Mutating a helical minibinder against a Nocardioides immunity protein

A methionine, the very first residue of the chain, lay at one edge of this site, beside a helical surface bearing both leucines and charged side chains. The target was a contact-dependent growth inhibition system immunity protein from Nocardioides, possibly a single domain of it. All structures and outcomes described here were computed, and none was confirmed by experiment.

Target sequence: MSRSALSTFVGVYLDEDIFENYANEFEAVDDFAGKNPELASKLPAEILSVLGTHDDEASLEALLQEFGIGIDTDGLTYREWLTQIADRVRAATV

Starting binder, 65 residues: SAEEILDRIAEILVDIYDAWLKRNGGSASPEEHRQVRSILERIYRPAAPIVLRLAAEAEEEAASQ

The predicted pose of the binder on its target:
């Protein structure tokens, strides 16, 4: 299972400096999709596969840490947060 | 390869969700959206070990020839 779109988005856009350029991570999604349309088109399927193969929050956290996430999810579970990312990128690539 | 098959399954499930959204997304509650997504994830989950097993069996068959 390819995870290159998720790894790229998280590692490049969701670092600790994200809010120097964006009001929130969903603005980063829009910018990612605009600059990387091919990767963005794959992101919903990558997120579905991750959510389907990782049943607990600790495993989701470990995966996102591996990809270099530098922000927290502001009270959302990682499952809820990833679902919102997938929904937002889907809207940005339609 | 097993990775390609799993990627294709995930893409098909996303397409199914998109089709559901076109028919129901304007009238469906947030809970119904979560339930549909959960169903698709639960379809994907058992596919991974099955595909990996079939790929391993195919490699054993090829190696024995």
């Amino acid at each position: 299972m390819s995870r290159s779109a998720l790894s790229t988005f998280v590692g490049v856009y969701l670092d600790e400096d994200i809010f120097e350029n964006y009001a929130n991570e969903f603005e980063a999604v829009d910018d990612f999709a605009g600059k990387n349309p091919e990767l963005a088109s794959k992101l919903p399927a990558e997120i579905l596969s991750v959510l389907g193969t990782h049943d607990d929050e600790a495993s989701l956290e470990a995966l996102l840490q591996e990809f270099g996430i530098g922000i927290d999810t502001d009270g959302l579970t990682y499952r809820e947060w990833l679902t919102q990312i997938a929904d937002r990128v889907r809207a940005a690539t339609v | 390869s097993a990775e390609e098959i799993l990627d294709r399954i995930a893409e098909i499930l996303v397409d199914i969700y998109d089709a559901w959204l076109k028919r129901n997304g304007g009238s469906a509650s947030p809970e119904e959206h979560r339930q549909v997504r959960s169903i698709l994830e639960r379809i994907y989950r058992p596919a991974a070990p099955i595909v990996l097993r079939l790929a391993a069996e195919a490699e054993e068959e090829a190696a024995s020839q």

The binder's first helix ran from the target's Met1, past Ala45 and Leu48, to Arg90. Its second helix met the target's Ser49 to Asp55 stretch, along with Arg79, Thr83 and Asp87. Each design was made from the best one so far, called the template, and compared with it.

1. I5V/H33K/S38L was predicted to bind better. None of these binder positions held a steady contact with the target before or after, so the contacts did not explain the gain. An indirect effect on the binder's helices was possible, but no single mutation could be credited. All three entered the template.

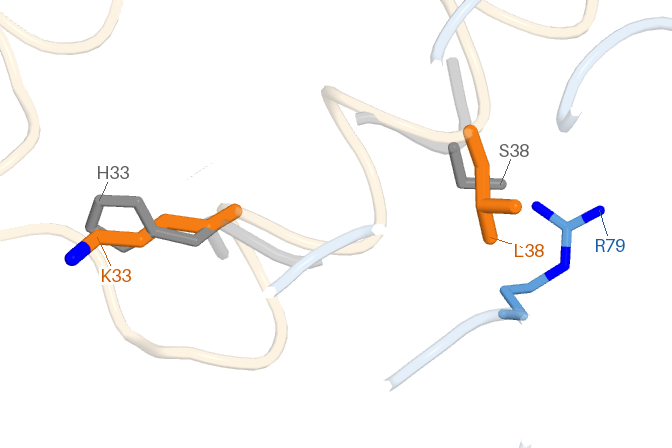
S38L and H33K near the target's Arg79, with old side chains in gray, new ones in orange and target residues in blue. Here and below, any dashes link polar atoms that lie close in one sampled model; a bond that most other predictions lack is treated as absent in the text.

2. With E3S/V14L/D18Q, predicted binding was much weaker, and the binder could no longer be placed reliably. In the template's first helix, Glu3 had rested on the target's Met1 and Ser2, Val14 had nestled against Pro44, Ala45 and Leu48, and Asp18 had formed a salt bridge with Arg90. Lost charge or crowding by the larger leucine could each have contributed. The template was kept.

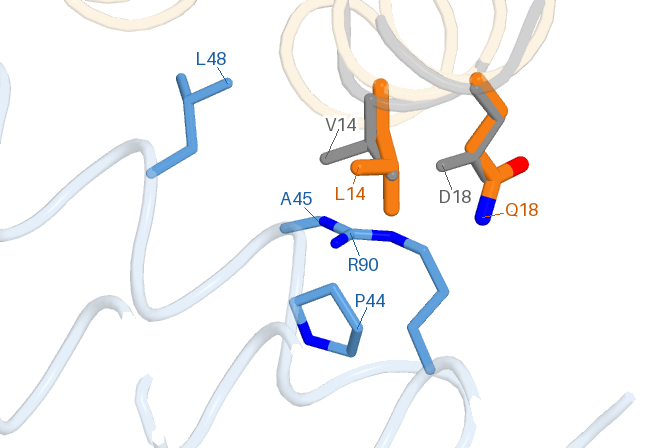
V14L and D18Q overlaid on the template's pose, with the target's Pro44, Ala45, Leu48 and Arg90.

3. Y44M was predicted to be severely damaging. The binder's Tyr44, on the second helix, had lain across the target's Leu48, Ser49 and Thr53, and no dependable pose remained without it. Methionine is hydrophobic but narrow and flexible, so this single mutation suggested that the patch needed a broad, rigid side chain. Tyrosine stayed.

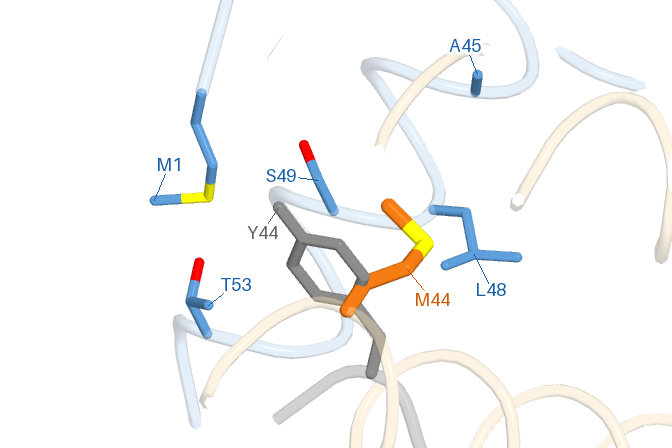
Y44M overlaid on the template's pose, with the target's Leu48, Ser49 and Thr53.

4. V14I/R37N/E41Y was predicted to bind far worse and was discarded, its position on the target uncertain. The binder's Arg37 had contacted the target's Thr83 and paired with Asp87, while Glu41 had leaned on Leu51 and paired with Arg79. Neutral replacements could form neither salt bridge, and isoleucine added bulk where Val14 had fitted. The three effects could not be separated.

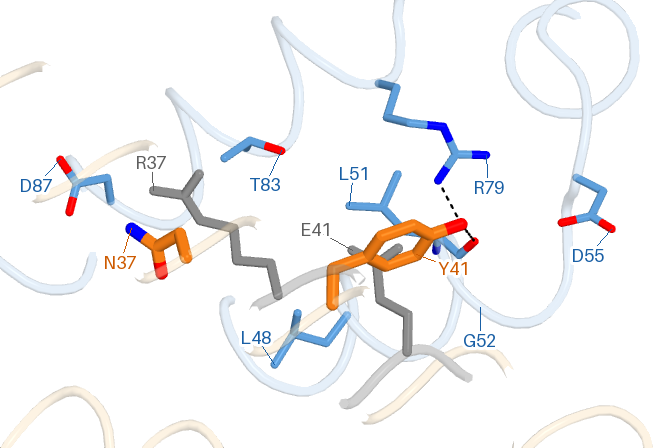
E41Y and R37N with the target's Leu51, Arg79, Thr83 and Asp87.

5. For L6F/Y17L/Y44I, predicted binding was sharply reduced, with no trustworthy pose. The binder's Leu6 had only grazed the target's Met1, but Tyr17 had lain against Arg90, whose flat, charged end suits an aromatic neighbor. That ring and the one at binder position 44 were both removed, a plausible cause of the loss. The template stood.

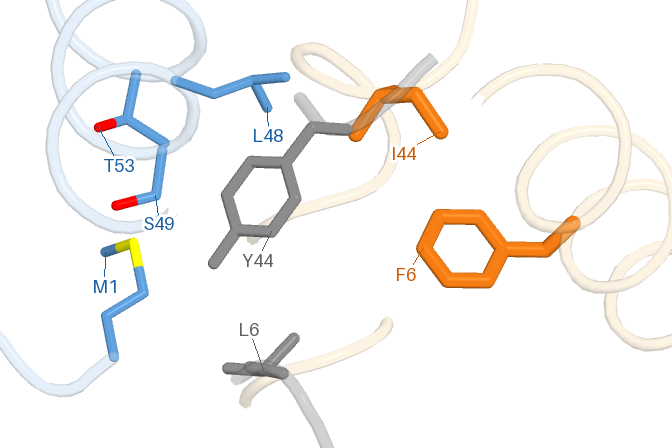
Y44I and L6F overlaid on the template's pose, with the target's Met1, Leu48, Ser49 and Thr53.

6. P46V was predicted to be advantageous. Neither residue at this second-helix position made lasting contact with the target. Proline lacks the backbone NH needed for helical hydrogen bonding, so valine may have steadied the helix just beyond the binder's Tyr44 and Arg45. The mutation was carried forward.

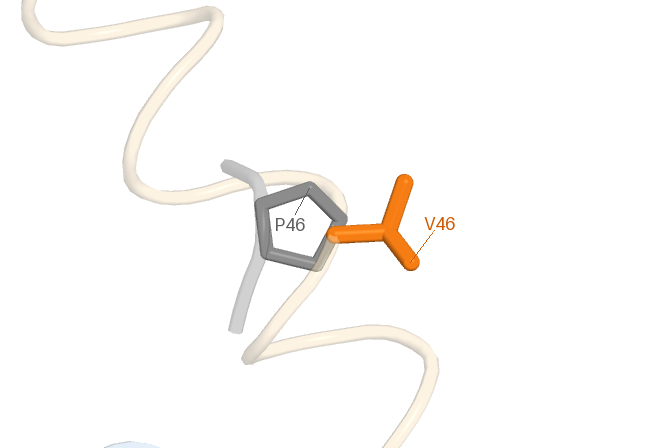
P46V in the binder, with no target residue near enough to be drawn.

7. D7L/L13H/L21M was expected to hurt badly, and it yielded no reliable complex. The binder's Asp7 had touched the target's Met1 and hydrogen-bonded to the backbone of Ser2, a bond that a leucine side chain cannot make. Histidine brought polarity to where binder Leu13 had met the target's Leu48. Either change seemed a likelier cause than replacing Leu21, which only brushed the target's Arg90. None was retained.

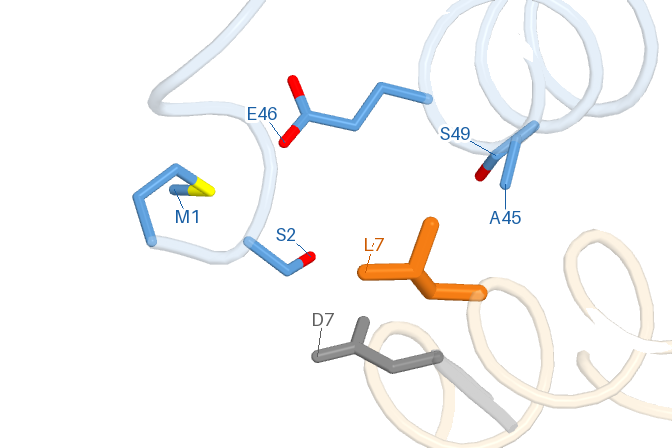
D7L with the target's Met1, Ser2 and Ala45.

8. D18V was predicted to bind much worse. The binder's Asp18 had formed a salt bridge with the target's Arg90, and with valine the pose became uncertain. Because nothing else changed, the result pointed to the value of an acidic partner for this arginine, although valine's modest helix propensity may also have mattered. Aspartate remained.

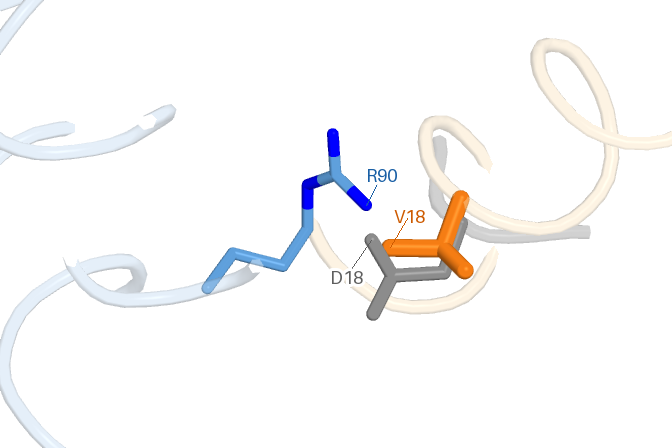
D18V beside the target's Arg90.

9. Predicted binding was far weaker for L21M/E41L/Y44D, which found no convincing placement. Leucine at binder position 41 might still have packed against the target's Leu51 but could not pair with Arg79. Aspartate at binder position 44 put a short, charged group where a ring had covered the target's Leu48. Both probably outweighed the peripheral L21M, and the template was unchanged.

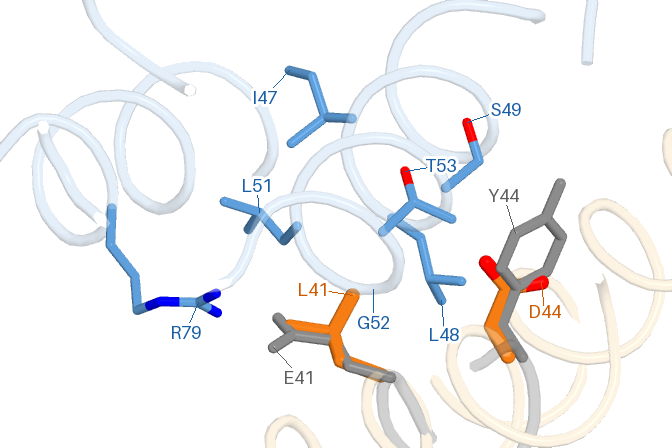
Y44D and E41L overlaid on the template's pose, with the target's Leu48, Leu51, Thr53 and Arg79.

10. L6V/Y17E/E41I was predicted to bind worse, though its contacts could still be traced. The binder's Ile41 kept the packing on the target's Leu51 but lost the salt bridge to Arg79. Val6 no longer reached the target's Met1, and Asp7 lost its hydrogen bond to Ser2. In exchange, binder Glu17 formed a salt bridge with the target's Arg90, Tyr44 hydrogen-bonded to Ser49, and Arg37 regained its pairing with Asp87 while coming close to the like-charged Arg90. The new bonds apparently did not cover the losses, and the design was dropped.

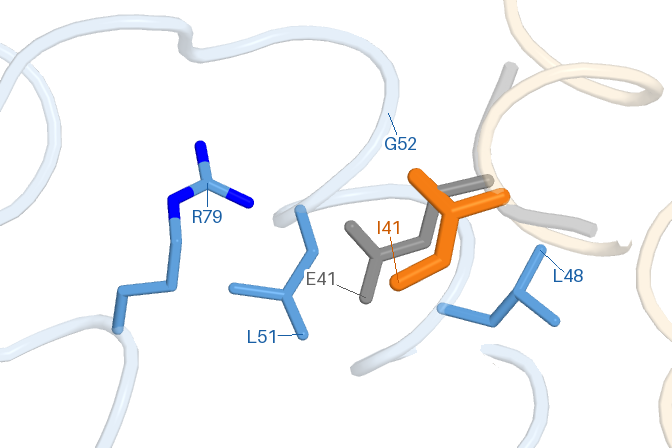
E41I with the target's Leu48, Leu51 and Arg79.

11. E11Q/D18E/R45K was predicted to be tolerated, with essentially no change. The binder's Glu18 preserved the salt bridge to the target's Arg90 and also packed against it. Lys45 kept the contact with the target's Gly52 and the salt bridge to Asp55, shedding both arginine's hydrogen bond to the Gly52 backbone and its unfavorable closeness to Arg79. Binder position 11 stayed at the fringe, near the target's Ala45. Conserving the charges seemed sufficient, but without a gain the template was retained.

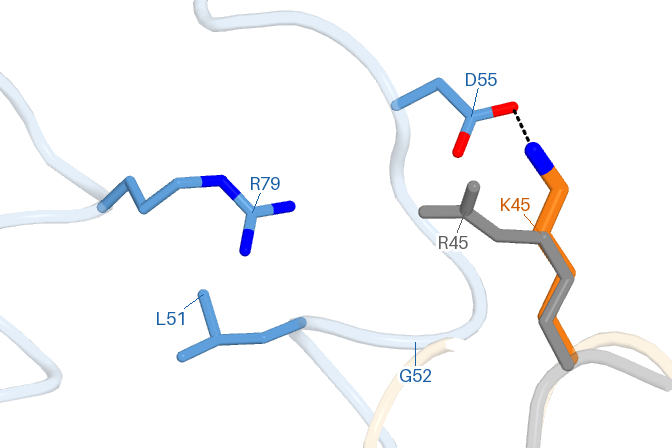
R45K with the target's Gly52, Asp55 and Arg79.

12. R37T/Y44L/R45K was predicted to be very damaging and left the pose unresolved. Lysine at binder position 45 had been accepted in design 11, so suspicion fell on the other mutations. Threonine may have been too short to replace Arg37 against the target's Thr83, and leucine lacked the flat face that Tyr44 had offered to the target's Leu48, Ser49 and Thr53. The design was set aside.

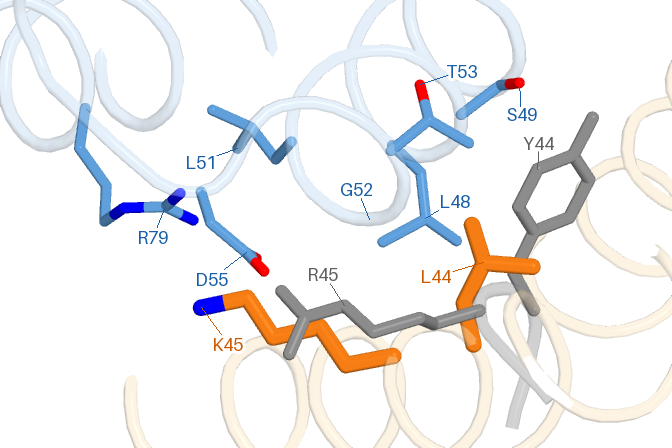
R45K and Y44L with the target's Leu48, Ser49, Gly52, Thr53 and Asp55.

13. With P49E, predicted binding was improved. This binder position had no persistent target contact in either form. As in design 6, a proline was removed from the second helix, and helix-favoring glutamate may have supported the neighboring turns that faced the target. Glu49 joined the template.

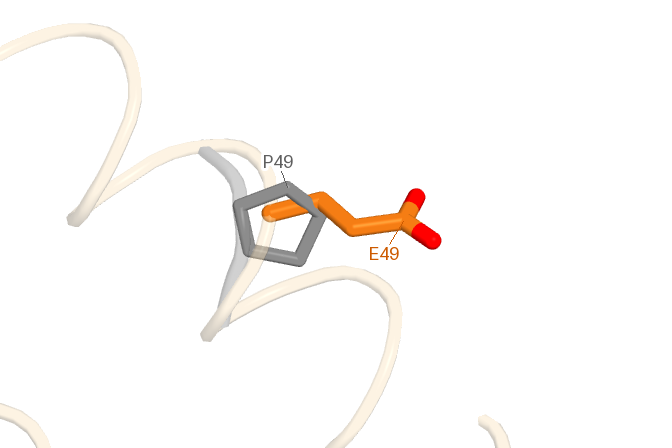
P49E in the binder, with no target residue close enough to appear.

14. D7L/V14Y/Y44W was expected to hurt greatly, and no secure pose emerged. Leucine again removed the group that had bonded to the target's Ser2 backbone, while tyrosine was probably too large for the space that binder Val14 filled beside the target's Pro44, Ala45 and Leu48. Tryptophan kept binder position 44 aromatic, but could not be judged in this company. The template stayed as it was.

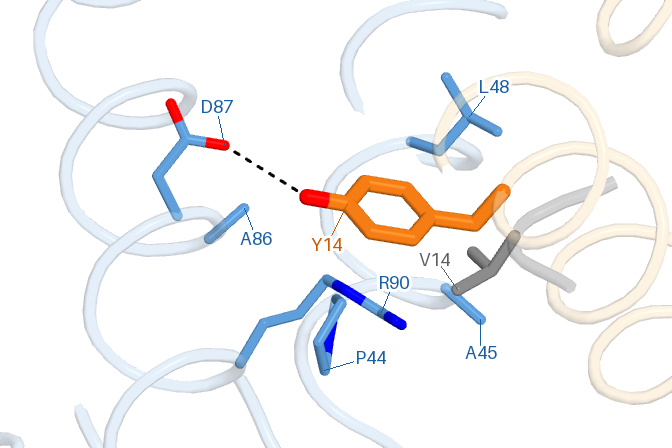
V14Y with the target's Pro44, Ala45, Leu48 and Arg90.

15. E11Q/L21T/Y44N gave much weaker predicted binding and no well-defined complex. Binder positions 11 and 21 had made only glancing contact with the target's Ala45 and Arg90, and E11Q had been tolerated in design 11. The likeliest cause was therefore the small, polar asparagine, poorly suited to covering the target's Leu48. These mutations were not kept.

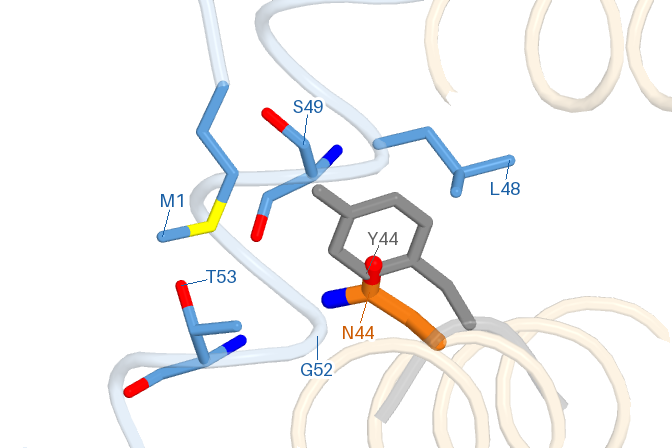
Y44N overlaid on the template's pose, with the target's Leu48, Ser49 and Thr53.

16. Y44E was predicted to bind far worse, again without a dependable pose. The target's Leu48, Ser49 and Thr53, on which the binder's tyrosine had rested, offered no positive charge to compensate a partly buried carboxylate. Together with Y44M, this suggested that neither a polar tip nor a flexible hydrophobic chain could stand in for the ring. Tyr44 was kept.

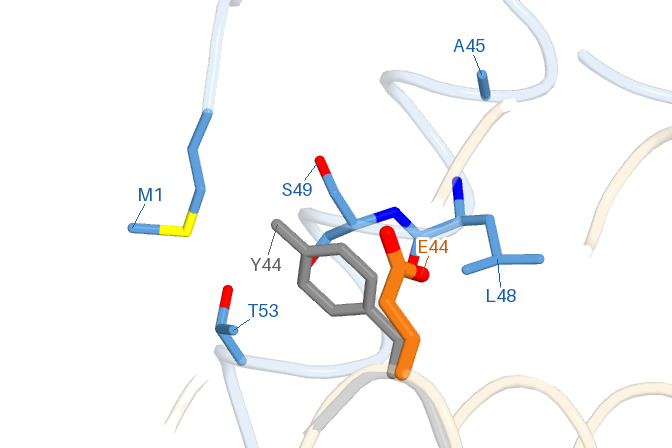
Y44E overlaid on the template's pose, with the target's Met1, Leu48, Ser49 and Thr53.

17. Predicted binding was stronger with Y44F/E60A/S64N. The binder's Phe44 preserved the packing on the target's Leu48, Ser49 and Thr53 and added contact with Met1. The ring thus appeared to matter more than the hydroxyl. Binder positions 60 and 64 had no steady target contact before or after, but the gain could not be assigned to phenylalanine alone. This design became the template.

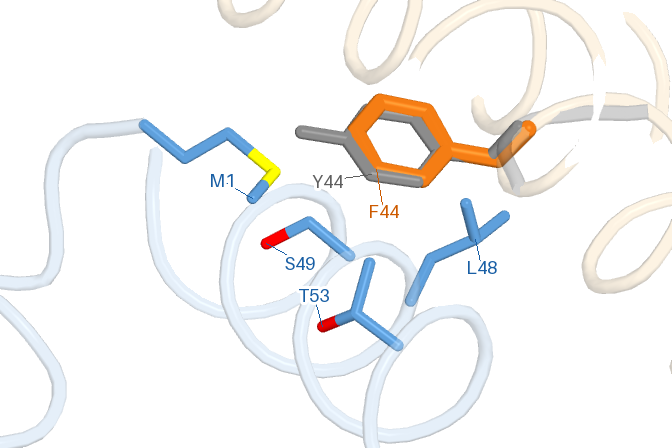
Y44F with the target's Met1, Leu48, Ser49 and Thr53.

18. L6F/R37E/E41V was predicted to be highly damaging, leaving the binder's placement in doubt. Glutamate at binder position 37, where arginine had touched the target's Thr83, risked repulsion from Asp87. Valine could not maintain the salt bridge from binder Glu41 to the target's Arg79, and phenylalanine may have crowded the target's Met1, against which Leu6 now packed. None was adopted.

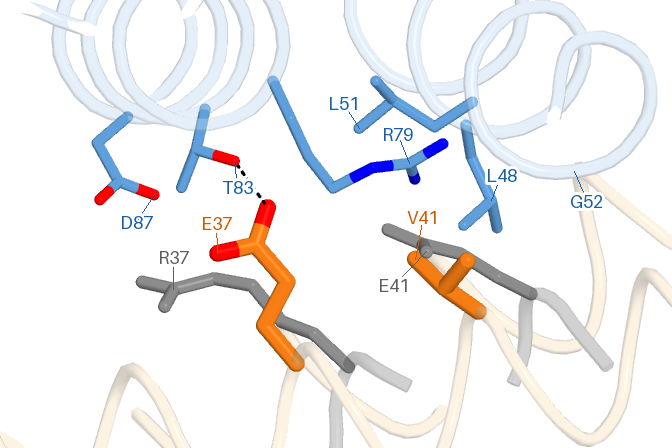
E41V and R37E with the target's Leu51, Arg79, Thr83 and Asp87.

The best design overall was design 17, carrying I5V/H33K/S38L/Y44F/P46V/P49E/E60A/S64N. It was predicted to bind far better than the starting binder, with a confidently modelled interface.

Final binder: SAEEVLDRIAEILVDIYDAWLKRNGGSASPEEKRQVRLILERIFRVAAEIVLRLAAEAEAEAANQ

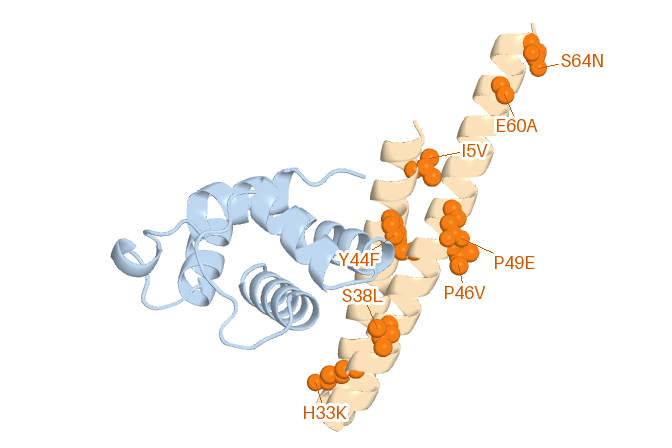
The whole final complex, with the target in pale blue, the binder in pale orange and side chains that differ from the start as orange spheres.

For this target, the predictions favored a hydrophobic center bordered by matched charges. Binder position 44 called for an aromatic ring over the target's Leu48, Ser49 and Thr53, with phenylalanine in the best design. Binder Ala10, Leu13 and Val14 completed the center against the target's Pro44, Ala45 and Leu48. Around it, the predictions favored an acid at binder position 18 for the target's Arg90, glutamate at 41 for Arg79, and arginine or lysine at 45 for Asp55. They also supported keeping binder Asp7 at the target's Ser2 backbone, Tyr17 against Arg90 and Arg37 against Thr83, although these, like positions 13, 14, 41 and 45, were only changed in combination.

The predictions disfavored nonaromatic residues at binder position 44, loss of the acid at 18 or 41 and, less certainly, anything larger than valine at 14. Away from the contacts, they favored replacing the prolines at 46 and 49 in the binder's second helix.